Client: The target is the ribonuclease P protein component: MKKEYRVKKSQEFAEIMNYKKFYTCPSFAIYVKPRKEDHARVGISVGKKMGKAVVRNKIKRQVRMMVQDIYSFEEKFDTIILVRVKYHEENYINNKKLLERLVKKVKI

The starting nanobody, numbered sequentially like the target, is: EVQLVESGGGLVQPGRSLTLSCAASGFTDDLLFVGWYRQAPGKQRELVAAIFNDLKYYADSVKGRFTISRDNAKNSIYLQMNSLRPEDTALYYCAARDVDTMKEYWGQGTQVTVSS

The two are predicted to dock like this:
């Protein structure tokens, strides 16, 4: 995922989350806010509860791959994706389907 | 259930320091977002500082002067406020969001007044 499509700064994470529009499923929660640039940006959060650094980095890479398949980056909203503990209970394909359904629910 | 209680507010002179504390009962490591908000009379509540996982946020008006920290052993969240200014005068609230339920918890607030 290109650098320009990432939400990287903690300030921007907090701003999107403080907009308080969110959607949930077992493996994910997503926060959305009308986009700031002329393209969509996505940030990914994997909390320490999910495992050690190696495990968290693997999950972050997997979710980036899902995002590349799901997003065109022409969406009208920025997204923060929060990975929940139930992520461990599903394989990659099922988690990707759950995330895609969740993103399709967004109305802004 | 999570309950948040702020303390440490008071009347201080400009340029002085103050530490706010937020004691969390029922607090767990699965709180997604912990933050300090403030509301001055006649203004909207604004986010001042927050911890989101390991990332810290500060409003532009407080960067370099305020520091947010978390002590899991004491189930407490702190806001160190240095170089206080009259415009920092506000009711300060501690708030948190549960990662699993997305429920928000709010304290009752502690008053900070910066005046000569």
């Amino acid at each position: 995922m290109k650098k320009e499509y990432r939400v990287k700064k903690s300030q921007e994470f907090a701003e999107i989350m403080n907009y308080k529009k969110f959607y949930t499923c077992p493996s994910f929660a997503i926060y959305v806010k009308p986009r700031k640039e002329d393209h969509a940006r996505v940030g990914i959060s994997v909390g320490k509860k999910m495992g050690k650094a190696v495990v968290r980095n693997k999950i972050k890479r997997q979710v980036r791959m899902m995002v590349q398949d799901i997003y065109s980056f022409e969406e009208k909203f920025d997204t923060i994706i929060l990975v929940r503990v139930k992520y461990h209970e599903e394989n990659y394909i099922n988690n990707k389907k759950l995330l895609e359904r969740l993103v399709k629910k967004v109305k802004i | 259930e999570v309950q948040l209680v702020e303390s440490g507010g008071g009347l201080v002179q400009p340029g002085r320091s103050l530490t706010l504390s937020c004691a969390a009962s029922g607090f767990t490591d699965d709180l997604l977002f912990v933050g300090w908000y403030r509301q001055a009379p006649g203004k909207q509540r604004e986010l001042v500082a927050a911890i989101f996982n390991d990332l810290k946020y500060y409003a532009d008006s407080v960067k370099g002067r305020f520091t947010i920290s978390r002590d899991n052993a004491k189930n407490s969240i702190y806001l160190q406020m240095n170089s206080l200014r009259p415009e920092d005068t506000a009711l300060y609230y501690c708030a948190a969001r549960d990662v699993d339920t997305m429920k928000e918890y709010w304290g009752q607030g502690t008053q900070v007044t910066v005046s000569s």

Consultant: Every structure and binding effect discussed here is a computed prediction rather than a measurement.

Client: True or false: Y58D weakens the nanobody's binding to the target.

Consultant: False; predicted binding barely shifts, so the starting design stays. This CDR2 position makes a backbone hydrogen bond to the target's Gln11 with either tyrosine or aspartate, which probably explains why the side chain matters so little.

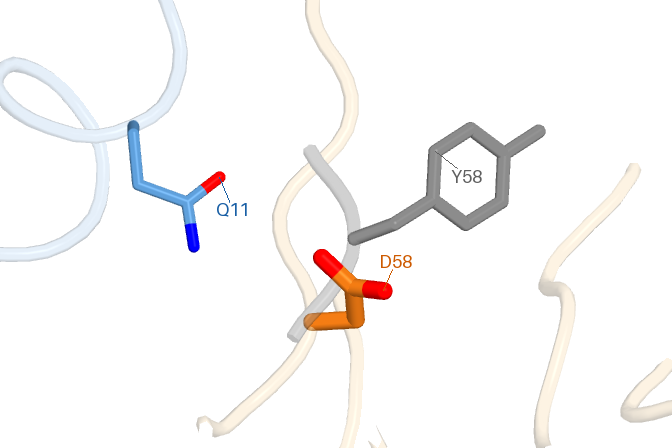
Y58D beside the target's Gln11, with the old side chain in gray, the new one in orange and target residues in blue. These views use one predicted model apiece and draw its polar contacts as dashes; some don't hold up in repeat predictions, and the text doesn't count them.

Client: What happens to affinity when E104Q is introduced?

Consultant: Predicted affinity falls, and the edit is dropped. Glu104 in CDR3 forms a salt bridge with the target's Lys20. Glutamine is similar in size but neutral, which suggests that the charge matters. This candidate cannot be placed reliably on the target, however, so its contacts are unknown.

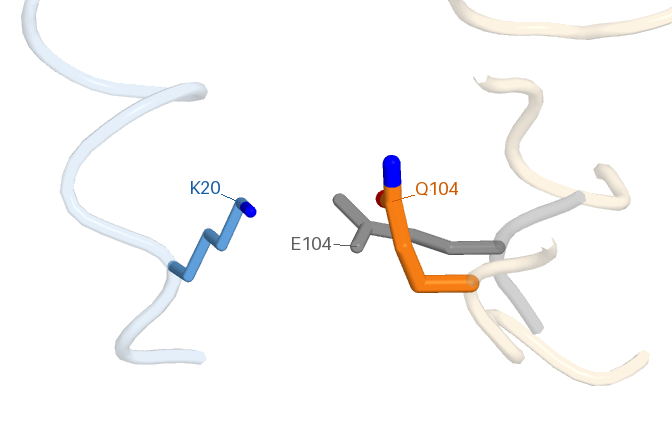
E104Q with the target's Lys20.

Client: Where does K56N stand relative to the best design so far?

Consultant: Level with it in predicted binding, so Lys56 stays. This CDR2 lysine makes a backbone hydrogen bond to the target's Ser10, whereas asparagine only grazes Ser10 and Gln11. Neither the long, positive side chain nor that bond appears essential.

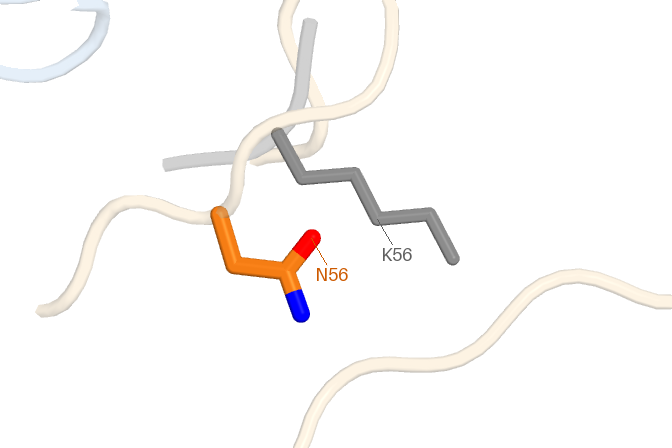
K56N, with no target residue near enough to be drawn.

Client: True or false: Y57S makes a weaker binder.

Consultant: False; modelled binding is about the same, and Tyr57 is retained. Its ring, in CDR2, rests against the target's Gln11 and Ala14, while serine reaches only Gln11. Elsewhere, the binder's Phe33 replaces Leu32 against the target's Met17, and the binder's Val99 meets the target's Leu82, perhaps offsetting the loss.

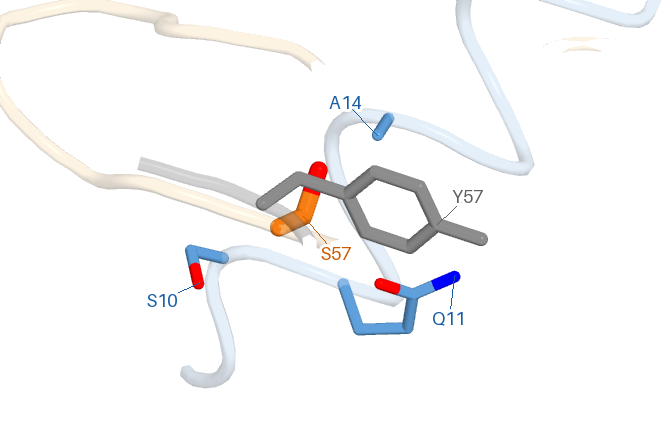
Y57S with the target's Ser10, Gln11 and Ala14.

Client: What does F52E do to affinity?

Consultant: Affinity is predicted to fall, so the edit is set aside. Phe52 in CDR2 lies against the target's Met17. The glutamate candidate has no trustworthy bound model, but placing a charge against that nonpolar side chain would plausibly be costly.

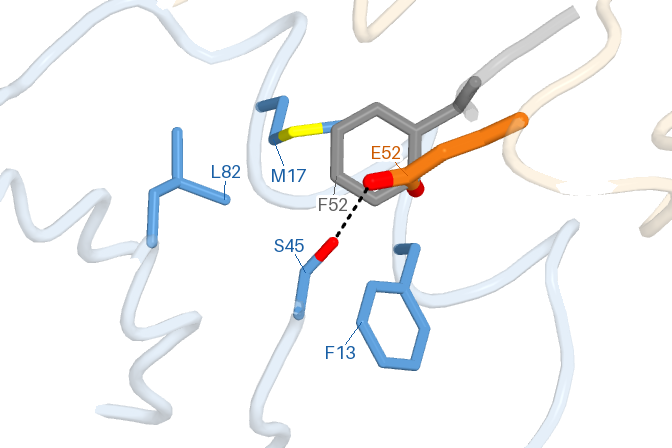
F52E with the target's Phe13, Met17, Ser45 and Leu82.

Client: How does F52I compare with the best design so far?

Consultant: It is far ahead in predicted binding and becomes the best design so far. Where phenylalanine meets the target's Met17, isoleucine nestles against Phe13, Ala14 and Met17, so its smaller, branched shape seems to suit this helix face. The binder's Phe33 also gains contact with Met17, while its Arg97 hydrogen-bonds to that methionine's backbone and leans on the target's Lys20.

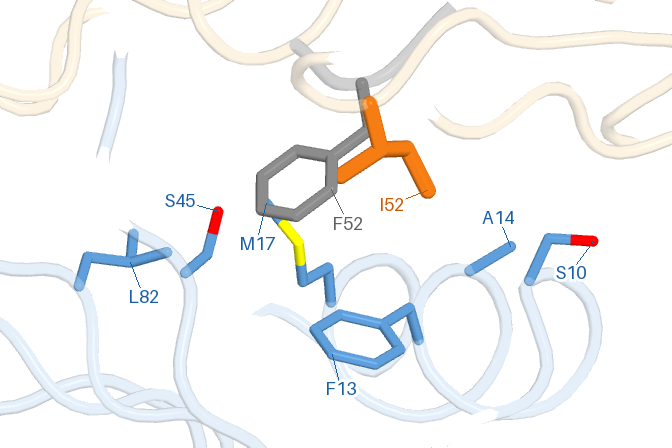
F52I with target residues including Phe13, Ala14 and Met17.

Client: True or false: adding D100E weakens binding.

Consultant: False; predicted binding strengthens, and the edit is carried forward. Asp100 in CDR3 has a salt bridge to the target's Lys49 and a backbone hydrogen bond to its Arg84. Glutamate keeps both, packs against those residues and the target's Val85, and hydrogen-bonds to the Val85 backbone. Its extra methylene probably supplies the reach.

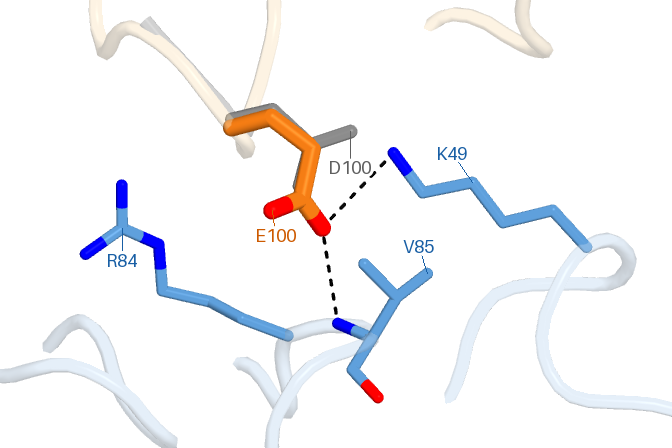
D100E with the target's Lys49, Arg84 and Val85.

Client: How does affinity respond to D30S?

Consultant: Computed affinity rises, so this edit is kept too. Asp30 in CDR1 only brushes the target's Lys48 and Lys49, and serine just brushes Lys49. The benefit may be indirect: Lys49 trades its salt bridge and packing with the binder's Glu100 for a salt bridge with the binder's Asp29, and Tyr57 in CDR2 gains contact with the target's Ser10.

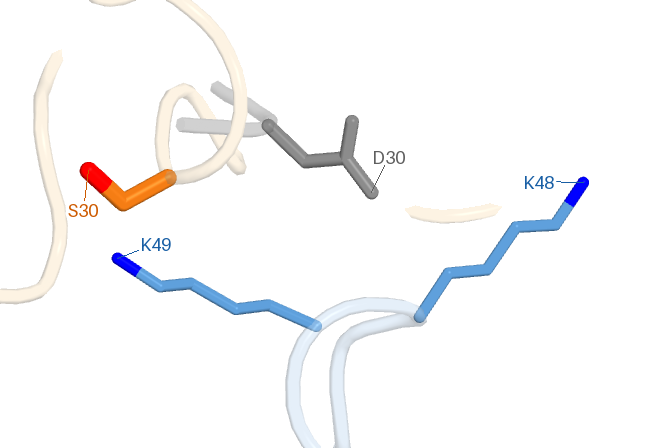
D30S with the target's Lys48 and Lys49.

Client: Where does I52F stand against the best design so far?

Consultant: Far behind in predicted binding, so Ile52 stays. The restored phenylalanine touches the target's Phe13, Met17, Ser45 and Leu82 but gives up Ala14, and the binder's Tyr57 loses the target's Ser10. As in the earlier comparison of these side chains, fit against the helix seems to matter more than bulk.

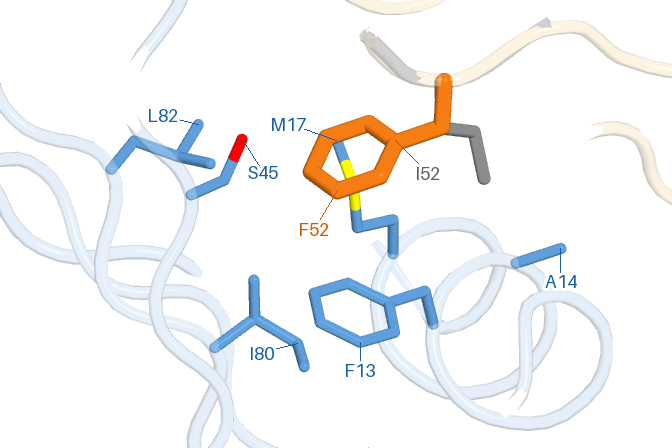
I52F with the target's Phe13, Ala14, Met17, Ser45, Ile80 and Leu82.

Client: True or false: F33L weakens binding.

Consultant: True; predicted binding is much weaker, and Phe33 is retained. Both side chains at this CDR1 position touch the target's Met17, so that contact does not explain the drop. Elsewhere, the binder's Asp29, Leu47 and Tyr57 lose their respective contacts with the target's Lys49, Asn18 and Ser10. The ring may help hold the binding surface in shape.

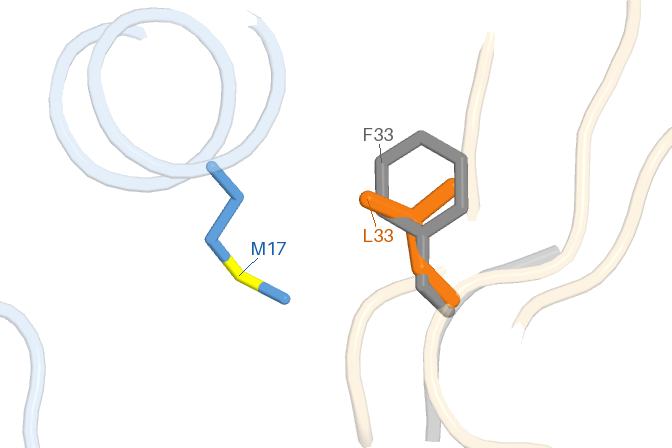
F33L with the target's Met17.

Client: What happens to affinity with L32F?

Consultant: It rises in the predictions, making this candidate the best design so far. Leu32 in CDR1 touches only the target's Leu82 at this stage, while phenylalanine spans Met17, Tyr31 and Leu82, probably covering that hydrophobic patch more fully.

Nearby, the binder's Asn53 meets the target's Gly47, Asp54 forms a salt bridge with the target's Lys60, and Arg97 hydrogen-bonds to the target's Tyr31. In exchange, the binder's Phe33 and Leu47 leave the target's Met17 and Asn18, and Asn53 loses a hydrogen bond to the target's Val46 backbone.

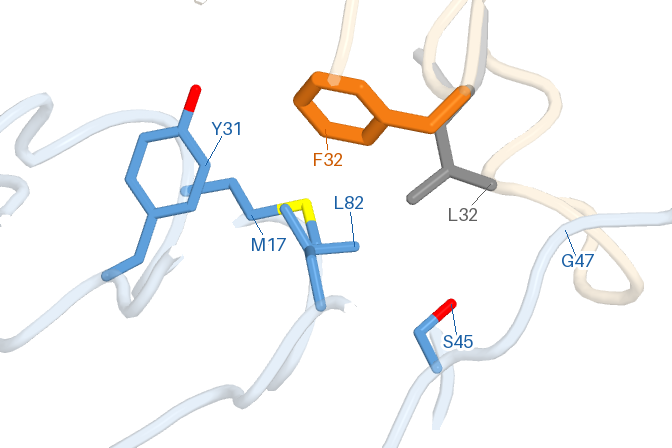
L32F with the target's Met17, Tyr31, Ser45, Gly47 and Leu82.

Client: Where does L55M rank beside that design?

Consultant: Level in modelled binding, so Leu55 stays. This CDR2 leucine sits against the target's Ser10 and Phe13. Methionine, also nonpolar but more flexible, keeps both contacts and reaches the target's Lys9 without evident benefit.

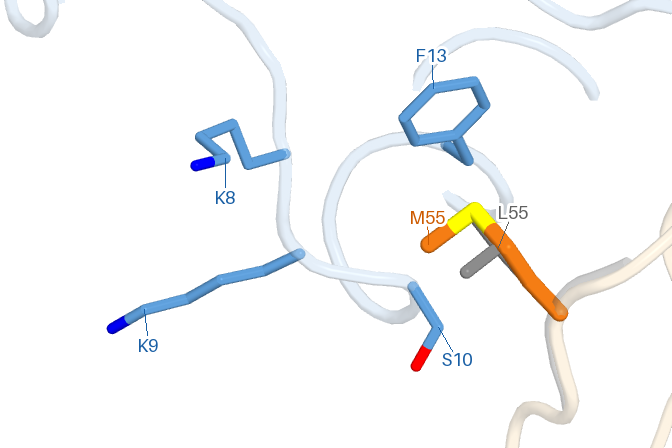
L55M with the target's Lys8, Lys9, Ser10 and Phe13.

Client: True or false: S30G makes a weaker binder.

Consultant: False; expected binding hardly moves, and Ser30 stays. Serine and glycine both only skim the target's Lys49. Their similar showing suggests that D30S helps by removing aspartate, with little owed to serine's hydroxyl.

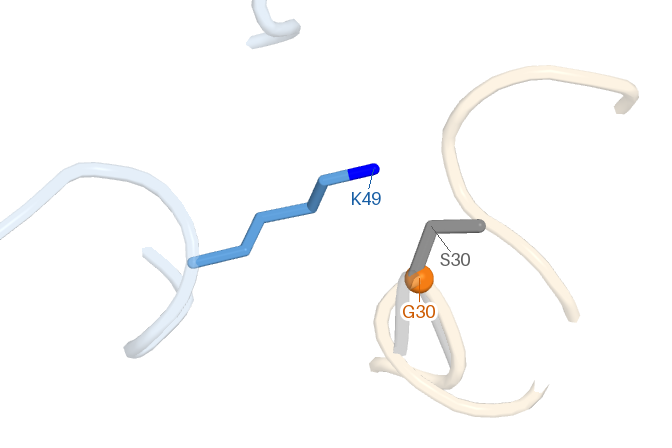
S30G with the target's Lys49.

Client: What does N53L do to affinity?

Consultant: Predicted affinity falls, so Asn53 remains. This CDR2 asparagine hydrogen-bonds to the target's Ser45 and lies along Val46 and Gly47. Leucine touches the same residues, but its side chain cannot hydrogen-bond, which is the likely cost. The salt bridge from the binder's Asp54 to the target's Lys60 also disappears.

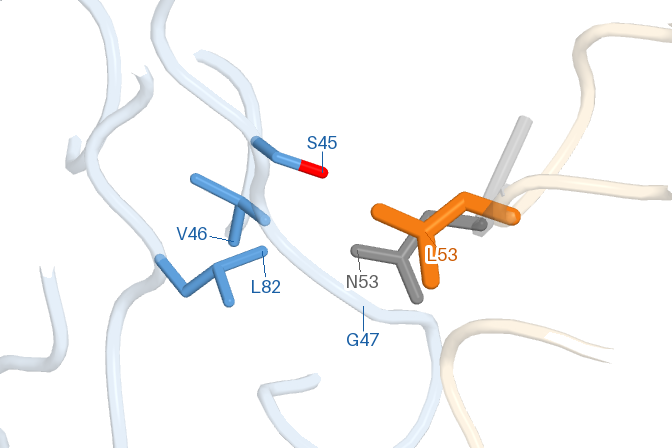
N53L with the target's Ser45, Val46, Gly47 and Leu82.

Client: How does Y58L compare with the best design so far?

Consultant: They are about even in predicted binding, and the edit is not kept. The binder's Tyr58 now only grazes the target's Gln11, and leucine makes no lasting contact. Together with Y58D, this points to a tolerant position at the rim of the interface.

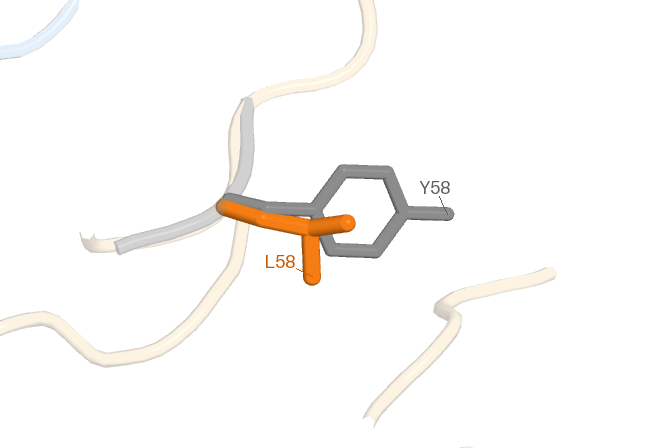
Y58L, with no target residue near enough to be drawn.

Client: True or false: D54S weakens binding.

Consultant: False; computed binding changes little, and Asp54 stays. Serine gives up this CDR2 position's salt bridge with the target's Lys60 and finds no stable partner. The bridge therefore seems to contribute little, which also makes it a less likely explanation for the N53L result.

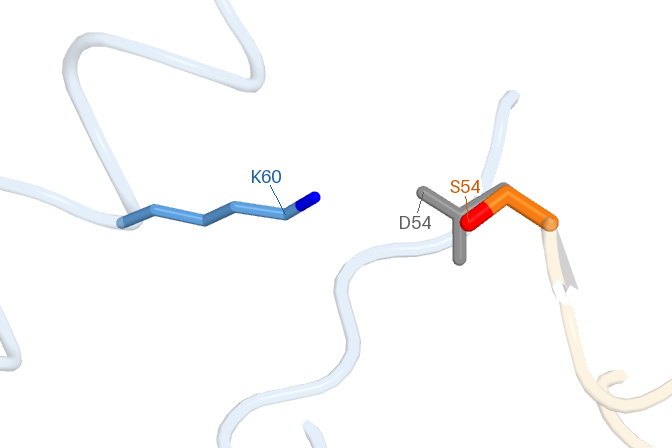
D54S with the target's Lys60.

Client: What happens to affinity when L55W is introduced?

Consultant: Modelled affinity falls, and the edit is dropped. Tryptophan keeps leucine's contact with the target's Ser10 but loses its Phe13, and the binder's Tyr57 comes away from Ser10. Since methionine is tolerated here, the large, rigid ring probably fits poorly.

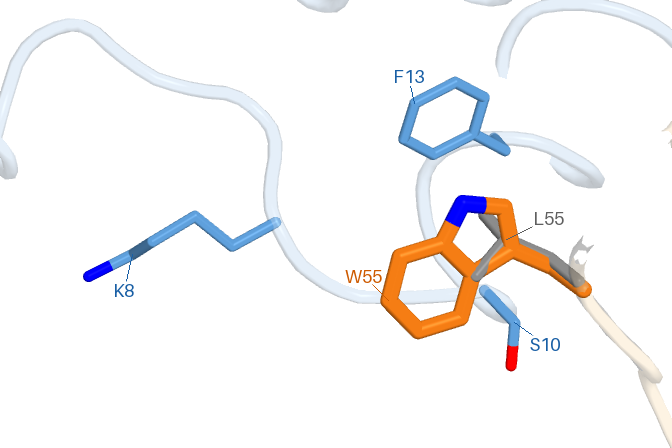
L55W with the target's Lys8, Ser10 and Phe13.

Client: Where does K56D stand relative to the best design so far?

Consultant: Level in predicted binding, so Lys56 remains. The backbone hydrogen bond to the target's Ser10 survives the charge reversal. As with K56N, the side chain's identity appears to matter little.

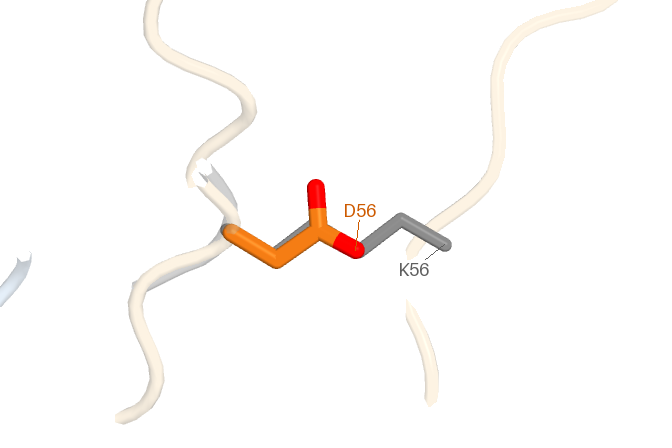
K56D, with no target residue near enough to be drawn.

Client: Which candidate is best overall?

Consultant: The one combining D30S, L32F, F52I and D100E. It is predicted to bind far better than the starting design, and its interface is modelled with confidence. Its sequence is: EVQLVESGGGLVQPGRSLTLSCAASGFTDSLFFVGWYRQAPGKQRELVAAIINDLKYYADSVKGRFTISRDNAKNSIYLQMNSLRPEDTALYYCAARDVETMKEYWGQGTQVTVSS

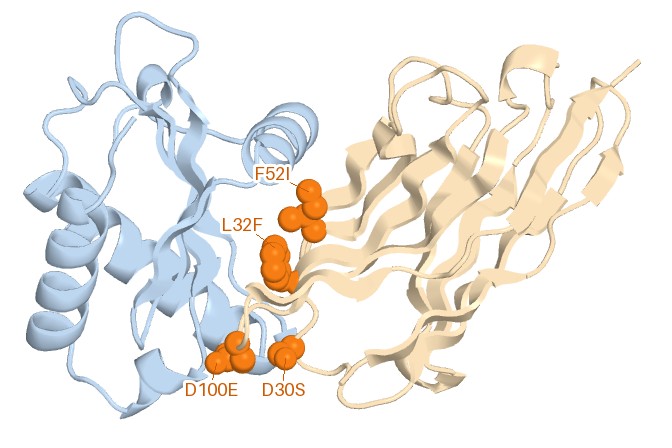
The whole final complex, with the target in pale blue, the binder in pale orange and side chains that differ from the start as orange spheres.

Client: What does this target want from a binder?

Consultant: The predictions favor a closely fitted hydrophobic center. The binder's branched Ile52 suits the target's Phe13, Ala14 and Met17, and its aromatic Phe32 covers the target's Met17, Tyr31 and Leu82. Binder position 33 prefers phenylalanine to leucine, perhaps for structural support, while position 55 accepts leucine or methionine.

Around that center, they favor specific polar partners on the binder: Asn53 for the target's Ser45, the long Glu100 for its Arg84 and Val85, and the negative Glu104 for its Lys20. A small, neutral residue suits binder position 30, with neighboring Asp29 pairing with the target's Lys49. The binder's Tyr37, Arg97, Val99 and Met102 also contact the target, though, like Asp29, they are untested by any edit. Binder positions 54, 56, 57 and 58 tolerate the replacements tried.

In the binder, the predictions argue against glutamate or phenylalanine at 52, leucine at 33 or 53, tryptophan at 55, aspartate at 30 and glutamine at 104.